Student: The target is bacterial phosphoribosyl-ATP pyrophosphatase, possibly one domain of it: MTLLHDLEQTILSRKGTDPDTSWTAKLLSKGPEKCAEKFGEEAIEAIIEAVKDDKAKLASEGADVLYHFLVMLAARDVALDDVLTVLAERQGLSGLAEKAARPKG
The starting binder is an antibody Fv, with H: marking heavy-chain residues and L: light-chain ones, each chain numbered sequentially: VH: EVKLLESGGGLVQPGGSLKLSCAASGFISKYVWMNWVRQAPGKGLEWIGEIDDLEGEINYTPSLKDKFIISRDNAKNTLYLQMIKVRSEDTALYYCVRALMFIEMLDSWGQGTLVTVSA VL: QAVVTQESALTTSPGETVTLTCRSSTGAITRKHEVNWVQEKPDHLFTGLIGGTSIRVPGVPARFSGSLIGDKAALTITGAQTEDEAIYFCALRYSNIWVFGGGTKLTVL

Folding the sequences together gives this model.
Amino acid sequence: MTLLHDLEQTILSRKGTDPDTSWTAKLLSKGPEKCAEKFGEEAIEAIIEAVKDDKAKLASEGADVLYHFLVMLAARDVALDDVLTVLAERQGLSGLAEKAARPKG
Amino acid sequence: EVKLLESGGGLVQPGGSLKLSCAASGFISKYVWMNWVRQAPGKGLEWIGEIDDLEGEINYTPSLKDKFIISRDNAKNTLYLQMIKVRSEDTALYYCVRALMFIEMLDSWGQGTLVTVSA
Amino acid sequence: QAVVTQESALTTSPGETVTLTCRSSTGAITRKHEVNWVQEKPDHLFTGLIGGTSIRVPGVPARFSGSLIGDKAALTITGAQTEDEAIYFCALRYSNIWVFGGGTKLTVL
């Protein structure tokens, strides 16, 4: 399990729970449109830091982008592995794309 | 390296007030809760409250909400605890604690500042 | 208000596995309680160990693990070390507040 898969599992464990229990649960409770809006906000912050050439701030905004990307996917029941399957296919990794698409046992 | 340094503790008379500070450094202050926790002599830990670094949401232990005011100065990366009409039972070490927001983890603790309430 | 209960003291030996537990007065502890474990060493040195029930704080040795066992939260030390002698607190999230347990004094002889 990668760091991103671990983060995805944390996010999924909070979906549908008491919104006051955690910030992630509160964000998810606001619905998929709000989750997508938050992703867009962090993406803009990352772009700003990229053009400024501030490496530490870009890494920080990049982490926020990845978190909000996973939240946005979770809000619509899209798994990280669904995205990785598409990415692997675009890299010519048919065997990897096939494995990532299989139901997990 | 995350560093949390509390200050402002000392001797205070019952009925007085005191404002504690926590200087935070070593991290970009985003997606965190900043917390106050206290430990009275010979006792366990008591959570006082938290403030986020986003919209400034503040939550308190309900029985303590009339005794304390939590605030934050983001420009100085400093957390505050205003103590109101202190009593002898408020004698304790007061700790500044960071919580990560993505996983609700109380990961970094300061060394504490001592408040002694004595006539 | 909820009460969080821990063993007052436990004794173990170097190399042994020991499990500390945490119980809620409100019922079974689940992942929604965002269980944290915190270590206190002399003199009042506090270190976060576990958050989100089972996730180690970076730098915490792998011998520390968090889990849910039945209705309780658990901190397991697999192969206890003499330096693990300390007081261990659990903290539970109840909606928008944290409640600490009374702490467990672990002695390693």

Tutor: Every structure and every effect on binding discussed here comes from a structure prediction model, not from a laboratory test.

Student: The first step makes two replacements in the starting design, H:Tyr31 to Ile in CDR-H1 and L:Arg31 to His in CDR-L1. Is predicted binding stronger or weaker?

Tutor: Weaker, by a large margin, so the starting design stays the parent. In the parent, H:Tyr31 lies against the target's Trp23, Glu42, Asp64 and His68 and hydrogen-bonds to Glu42 and His68, while L:Arg31 rests on Ser13. The model can't place the variant reliably, so its new contacts are unknown. Ile can't form side-chain hydrogen bonds, which may contribute, but the two replacements aren't separated.

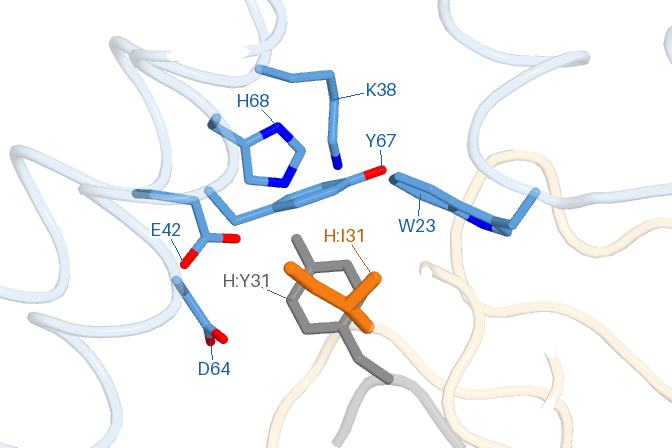
H:Tyr31 to Ile near target residues Trp23, Glu42, Asp64 and His68, with the old side chain gray, the new one orange and the target blue. Only one of the repeated predictions is pictured each time, with dashes for its possible hydrogen bonds; a bond that most other predictions lack is treated as absent in the text.

Student: Next, H:Tyr31 to Ile comes with H:Ile28 to Gln, also in CDR-H1. Where does this variant stand relative to the parent?

Tutor: Far behind it, by prediction, and the parent is unchanged. H:Ile28 only grazes the target's Ala56, Lys57 and Ser60, so there is little to lose there. H:Tyr31 again gives up its polar and aromatic character, a likely part of the problem. Once more the model finds no dependable placement, so the share of each replacement stays open.

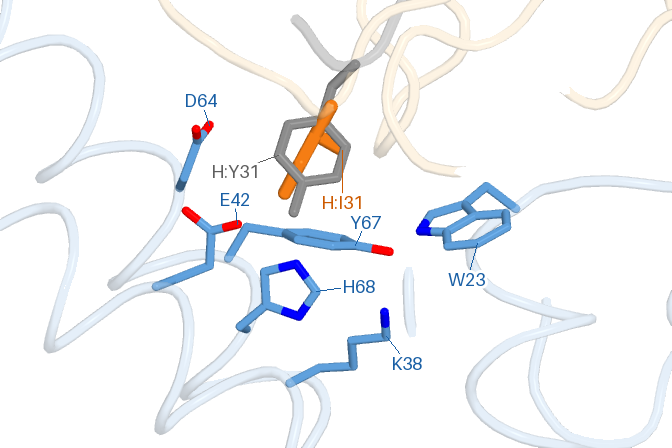
H:Tyr31 to Ile, shown with target residues Trp23, Glu42, Asp64 and His68.

Student: Now two CDR-L1 replacements, L:Arg31 to Thr and L:Glu34 to Val. What happens to binding?

Tutor: It probably improves, and both replacements carry forward into a new parent. L:Glu34 loses its salt bridge with the target's Arg14, and L:Val34 sits against Thr21 instead. L:Thr31 makes only slight contact with Thr17, where L:Arg31 had rested on Ser13. Meanwhile H:Glu104, in CDR-H3, gains a salt bridge with Arg14 and a hydrogen bond to Ser22. Perhaps Arg14 keeps an acidic partner while the light chain gains a nonpolar contact, though the pair can't be split.

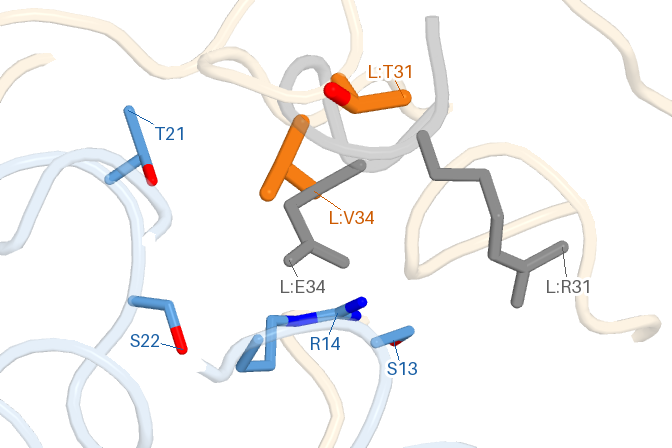
L:Glu34 to Val and L:Arg31 to Thr beside target residues Ser13, Arg14, Thr21 and Ser22.

Student: On that parent, L:Lys32 to Ser in CDR-L1 joins L:Asn96 to Arg in CDR-L3. Do they strengthen binding?

Tutor: Yes, the model expects stronger binding, and both replacements join the parent. L:Asn96 already touches the target's Asp20 and pairs with it backbone to backbone. L:Arg96 keeps both contacts and adds a salt bridge, as suits a positive side chain beside an acid. L:Lys32 has only light contact with Thr17, Asp18 and Thr21, and L:Ser32 has little more than that. The new salt bridge is the likeliest reason, but the replacements come together.

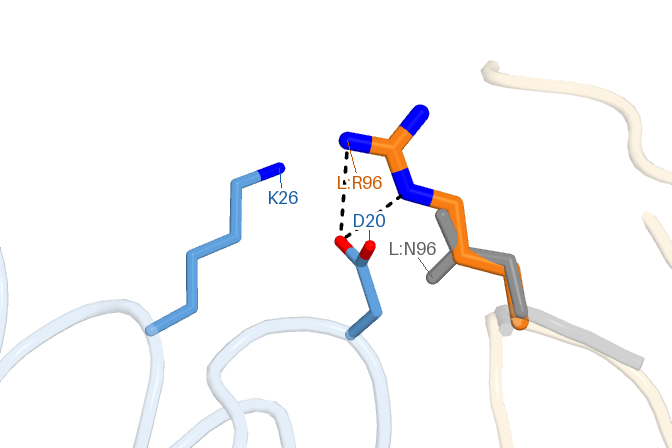
L:Asn96 to Arg near target residues Asp20 and Lys26.

Student: The next step pairs H:Phe102 to Ile in CDR-H3 with L:Ile55 to Leu in CDR-L2. Stronger or weaker?

Tutor: Weaker, the model predicts, so neither is kept. H:Ile102 still sits against the target's Tyr67, as H:Phe102 does, but without an aromatic ring. L:Ile55 brushes Thr10, and L:Leu55 loses even that. Around them, H:Tyr31 shifts from Glu42 toward Tyr67, and H:Trp33 leaves Trp23. The lost ring may matter, though the blame can't be assigned.

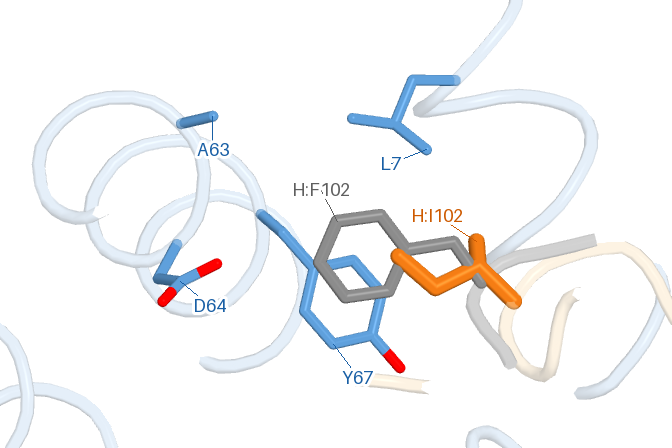
H:Phe102 to Ile against target residues Tyr67, Leu7, Ala63 and Asp64.

Student: What about H:Asp53 to Asn in CDR-H2 with L:His33 to Asp in CDR-L1? Where does that variant stand?

Tutor: Far behind the parent in predicted binding, so the parent stands. Neither site explains it directly: H:Asp53 has no steady contact and H:Asn53 only nears the target's Lys38, while L:His33 gives up a faint touch on Thr21. The clearer losses lie elsewhere. H:Lys30 drops its salt bridges with Glu61 and Asp64, and L:Arg93 drops its hydrogen bond to the backbone of Thr21. Why these replacements would cause that is unclear.

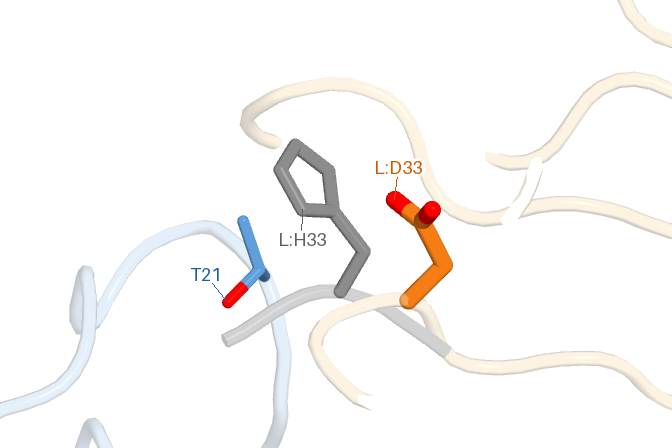
L:His33 to Asp beside target residue Thr21.

Student: H:Phe102 to Ile returns, this time with H:Ile28 to Thr. What happens to binding?

Tutor: It probably deteriorates, and the parent is retained. H:Ile28 now rests on the target's Lys57, a contact H:Thr28 doesn't keep. H:Ile102 stays against Tyr67, again without the ring. H:Tyr31 moves toward Tyr67 and loses its contacts with Trp23 and Glu42, including the hydrogen bond to Glu42. Those losses fit the weaker prediction, but the two replacements remain entangled.

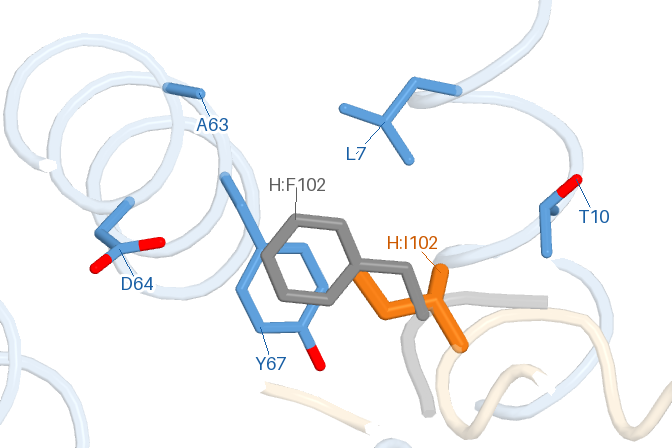
H:Phe102 to Ile near target residues Tyr67, Thr10, Ala63 and Asp64.

Student: And H:Phe102 to Ile with L:Ile97 to Thr in CDR-L3? Does this strengthen binding?

Tutor: No, predicted binding gets weaker, so the parent holds. Position L:97 has no steady target contact before or after. H:Ile102 still meets the target's Tyr67, while H:Tyr31 loses its packing on Glu42 and H:Trp33 its packing on Trp23. Losing the aromatic ring at H:102 is again a plausible cause, not a proven one.

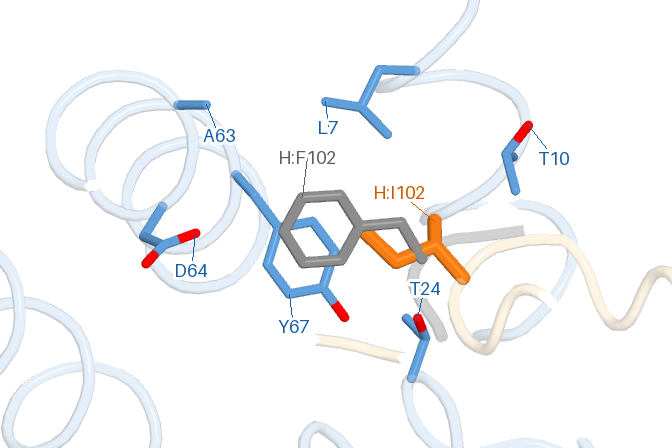
H:Phe102 to Ile with target residues Tyr67, Thr10, Thr24 and Asp64.

Student: Now H:Ile28 to Thr is combined with L:His33 to Asp. Stronger or weaker?

Tutor: Neither; the model puts them about equal, and the parent is kept. H:Thr28 swaps the contact with the target's Lys57 for a slight one with Ser60. L:Asp33 moves from the edge of Thr21 to the edge of Arg14. L:Arg96 also loses its backbone pairing with Asp20. Together these changes appear tolerable, so the Lys57 contact may count for little.

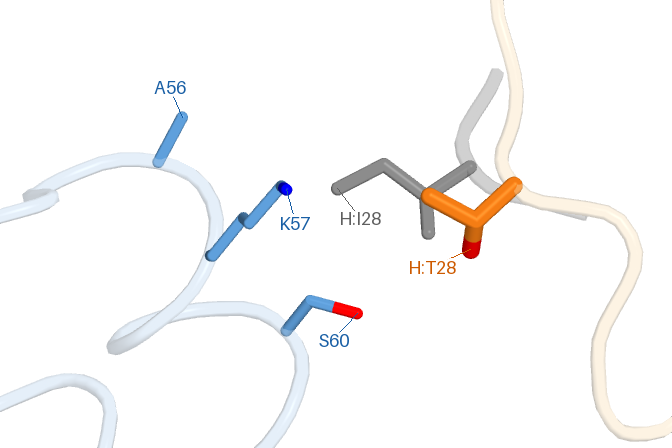
H:Ile28 to Thr near target residues Ala56, Lys57 and Ser60.

Student: Next, L:His33 to Asp comes with H:Phe102 to Ile. Where does the variant stand?

Tutor: Far behind the parent, by prediction, so nothing changes in the parent. H:Ile102 keeps touching the target's Tyr67, L:Asp33 loses the weak contact with Thr21, and H:Trp33 comes away from Trp23. The missing ring at H:102 may contribute, but the contacts don't explain why the drop is so large.

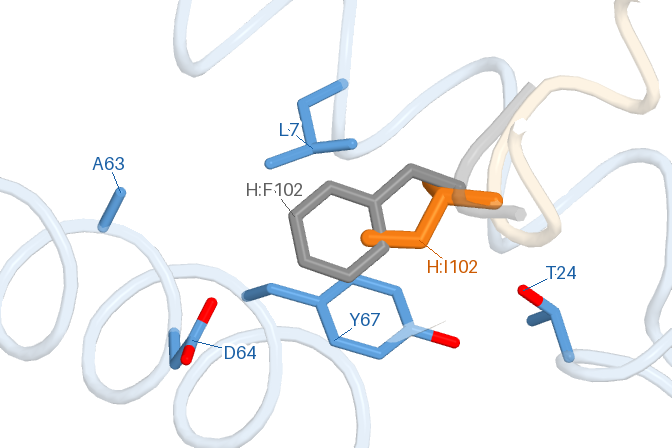
H:Phe102 to Ile beside target residues Tyr67, Thr24, Ala63 and Asp64.

Student: What happens with H:Lys30 to Asn in CDR-H1 and L:Arg93 to Thr in CDR-L3?

Tutor: Binding probably deteriorates sharply, and the parent is unchanged. H:Lys30 forms salt bridges with the target's Glu42, Glu45, Glu61 and Asp64. Uncharged H:Asn30 keeps only a hydrogen bond to Asp64. L:Thr93 still touches Thr21 but loses the hydrogen bond to its backbone, and L:Arg96 loses its salt bridge with Asp20. Losing positive charge beside so many acids is a likely factor, with the L:93 change mixed in.

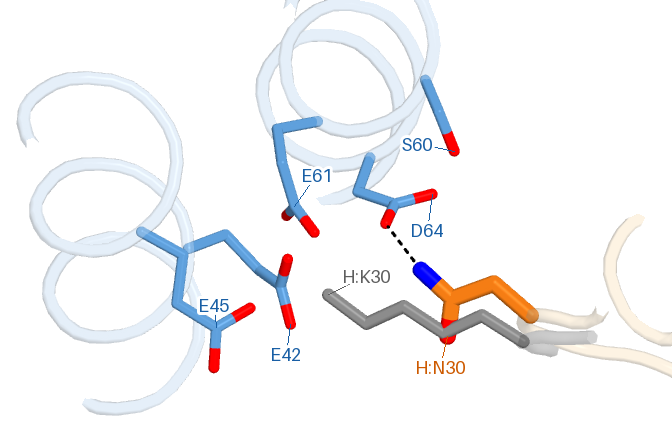
H:Lys30 to Asn among target residues Glu42, Glu45, Glu61 and Asp64.

Student: Does H:Lys30 to Met, together with H:Phe102 to Asp, strengthen binding?

Tutor: No, the model expects much weaker binding, and the parent remains. H:Met30 can't replace the lysine's salt bridges with the target's acids, and H:Asp102 puts a charge where an aromatic ring meets Tyr67. Either could hurt. With no trustworthy placement for the variant, its actual contacts can't be read.

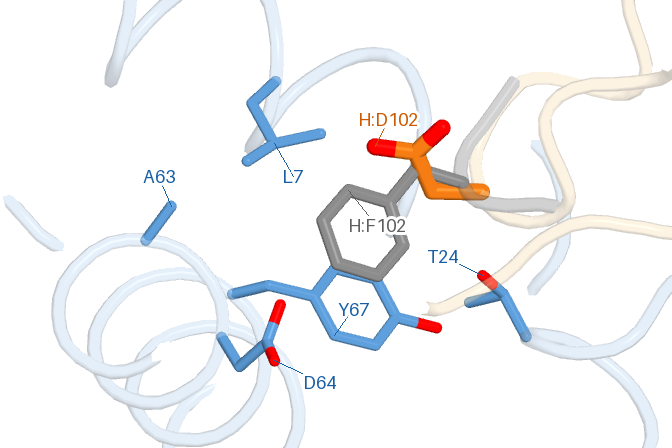
H:Phe102 to Asp, laid onto the earlier design's pose, near target residues Tyr67, Leu7, Ala63 and Asp64.

Student: Then H:Glu55 to Asn in CDR-H2 and L:Arg93 to Phe. Stronger or weaker?

Tutor: Weaker, and by a wide margin in the prediction, so neither is adopted. H:Glu55 has only a faint contact with the target's Lys26, which H:Asn55 loses. L:Phe93 can't reproduce the arginine side chain's hydrogen bond to the backbone of Thr21, and it touches that residue only lightly. L:Arg96 also loses its packing and salt bridge with Asp20. The light-chain losses seem the larger ones, though the step doesn't isolate them.

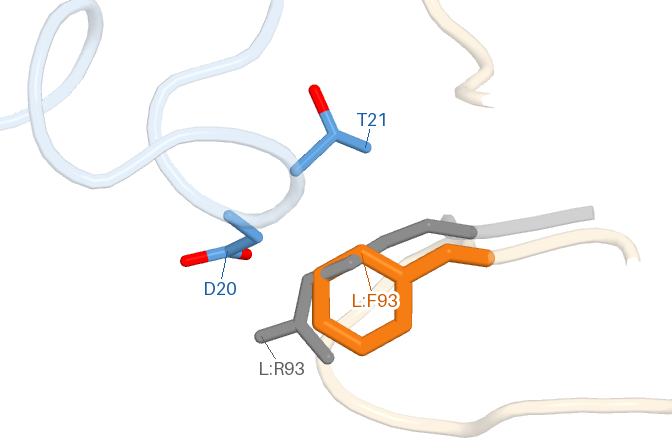
L:Arg93 to Phe near target residues Asp20 and Thr21.

Student: Two new phenylalanines follow: H:Leu54 to Phe in CDR-H2 and H:Glu104 to Phe in CDR-H3. Where does this variant stand?

Tutor: Far behind the parent in the prediction, so the parent stays. H:Leu54 sits against the target's Trp23. H:Glu104 pairs with Arg14 and hydrogen-bonds to Ser22, and phenylalanine has no charge to offer Arg14. That is a plausible cause, but the model gives no reliable placement and H:Leu54 changes too.

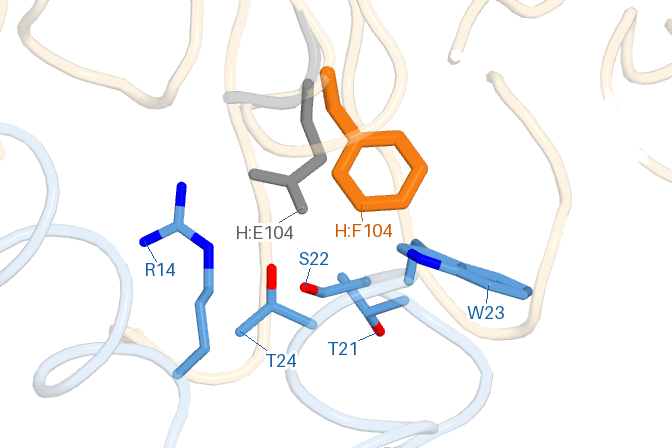
H:Glu104 to Phe, laid onto the earlier design's pose, near target residues Arg14, Ser22, Trp23 and Thr24.

Student: What happens when L:Val34 becomes Gln and L:Ser95 becomes Arg?

Tutor: Binding probably deteriorates, so L:Val34 and L:Ser95 remain. On paper there are gains: L:Gln34 hydrogen-bonds to the target's Arg14, and L:Arg95 forms a salt bridge with Asp20. But L:Arg96 loses its packing and backbone pairing with Asp20, and L:Arg93 its hydrogen bond to the backbone of Thr21. A second arginine may compete for the same acid, an inference the step can't confirm.

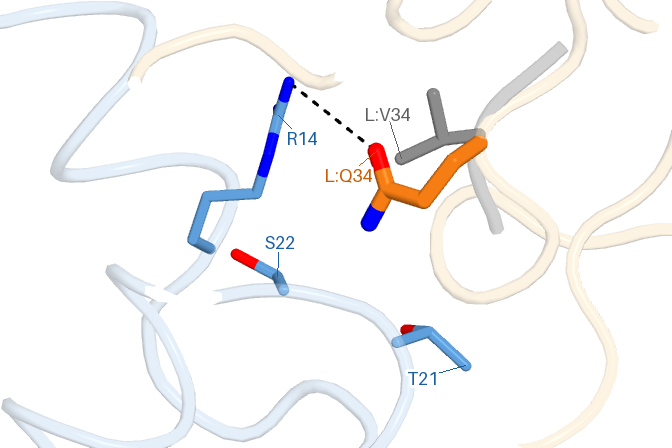
L:Val34 to Gln beside target residues Arg14, Thr21 and Ser22.

Student: Does H:Met101 to Leu in CDR-H3, with L:Tyr94 to Phe in CDR-L3, strengthen binding?

Tutor: No, predicted binding gets weaker, and the parent is kept. H:Leu101 still rests on the target's Trp23, and L:Phe94 keeps the tyrosine's slight contacts with Asp20 and Thr21. The one listed loss is H:Trp33 coming away from Trp23. The contacts offer no fuller explanation.

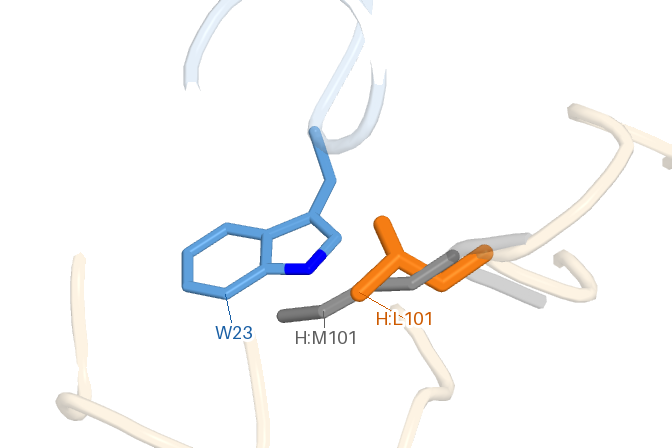
H:Met101 to Leu against target residue Trp23.

Student: Last, H:Tyr31 to Asp comes with L:Arg96 to Ile. Stronger or weaker?

Tutor: Much weaker, the model predicts, and the parent stands. H:Asp31 would place a negative charge near the target's Glu42 and Asp64, where repulsion is likely. L:Ile96 can't form the arginine's salt bridge with Asp20. Both changes look unfavorable, but the variant has no reliable placement and the effects can't be separated.

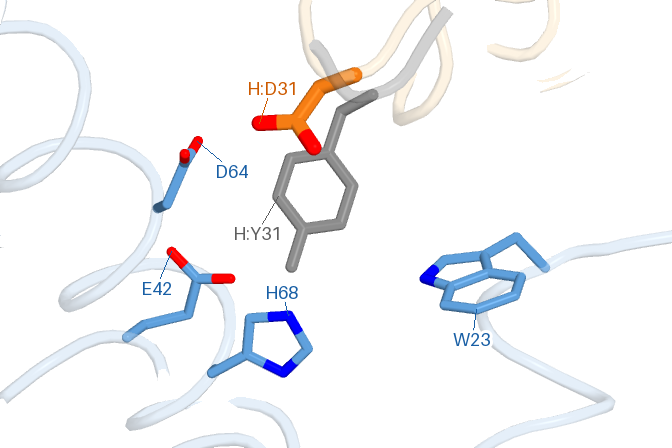
H:Tyr31 to Asp, laid onto the earlier design's pose, near target residues Trp23, Glu42, Asp64 and His68.

Student: So which design is best overall?

Tutor: The parent carrying L:Arg31 to Thr, L:Lys32 to Ser, L:Glu34 to Val and L:Asn96 to Arg. Its predicted binding is far stronger than the starting design's, though the model is only moderately confident of the interface. Its sequence: VH: EVKLLESGGGLVQPGGSLKLSCAASGFISKYVWMNWVRQAPGKGLEWIGEIDDLEGEINYTPSLKDKFIISRDNAKNTLYLQMIKVRSEDTALYYCVRALMFIEMLDSWGQGTLVTVSA VL: QAVVTQESALTTSPGETVTLTCRSSTGAITTSHVVNWVQEKPDHLFTGLIGGTSIRVPGVPARFSGSLIGDKAALTITGAQTEDEAIYFCALRYSRIWVFGGGTKLTVL

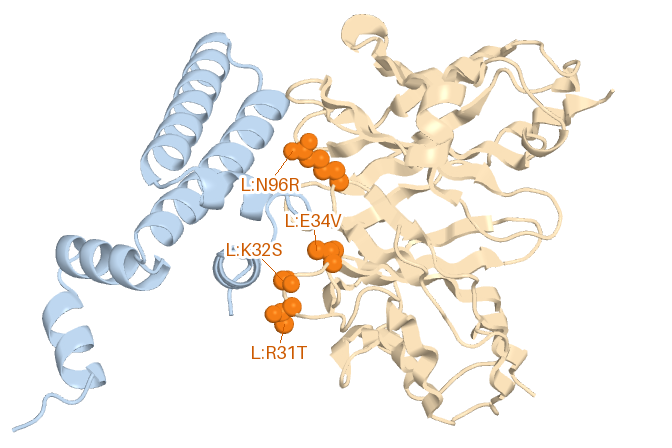
The whole final complex, with the target pale blue, the binder pale orange and the side chains that differ from the start as orange spheres.

Student: What does this target want from a binder?

Tutor: The predictions favor a positive side chain at H:30, facing Glu42, Glu45, Glu61 and Asp64, and a tyrosine at H:31, which offers both a ring and hydrogen bonds. Ile and Asp both fare badly at H:31, always alongside another change. Around Trp23, they favor keeping H:Trp33, H:Leu54 and H:Met101. At H:102, an aromatic ring against Tyr67 looks preferable, since every combination with Ile or Asp there falls behind.

H:Glu104 suits Arg14 and Ser22. On the light chain, a small nonpolar residue at L:34 suits Thr21, and arginines at L:93 and L:96 serve the backbone of Thr21 and the acid Asp20. H:28 seems more forgiving: Thr there holds level in one pairing. L:Asp33 gives mixed results, so its effect depends on its partner or stays unclear.

The predictions advise against removing the charge at H:30 or H:104, putting an acid at H:31, or crowding another arginine beside L:Arg96. Since nearly all of this rests on paired replacements, single changes would be the way to test each lesson.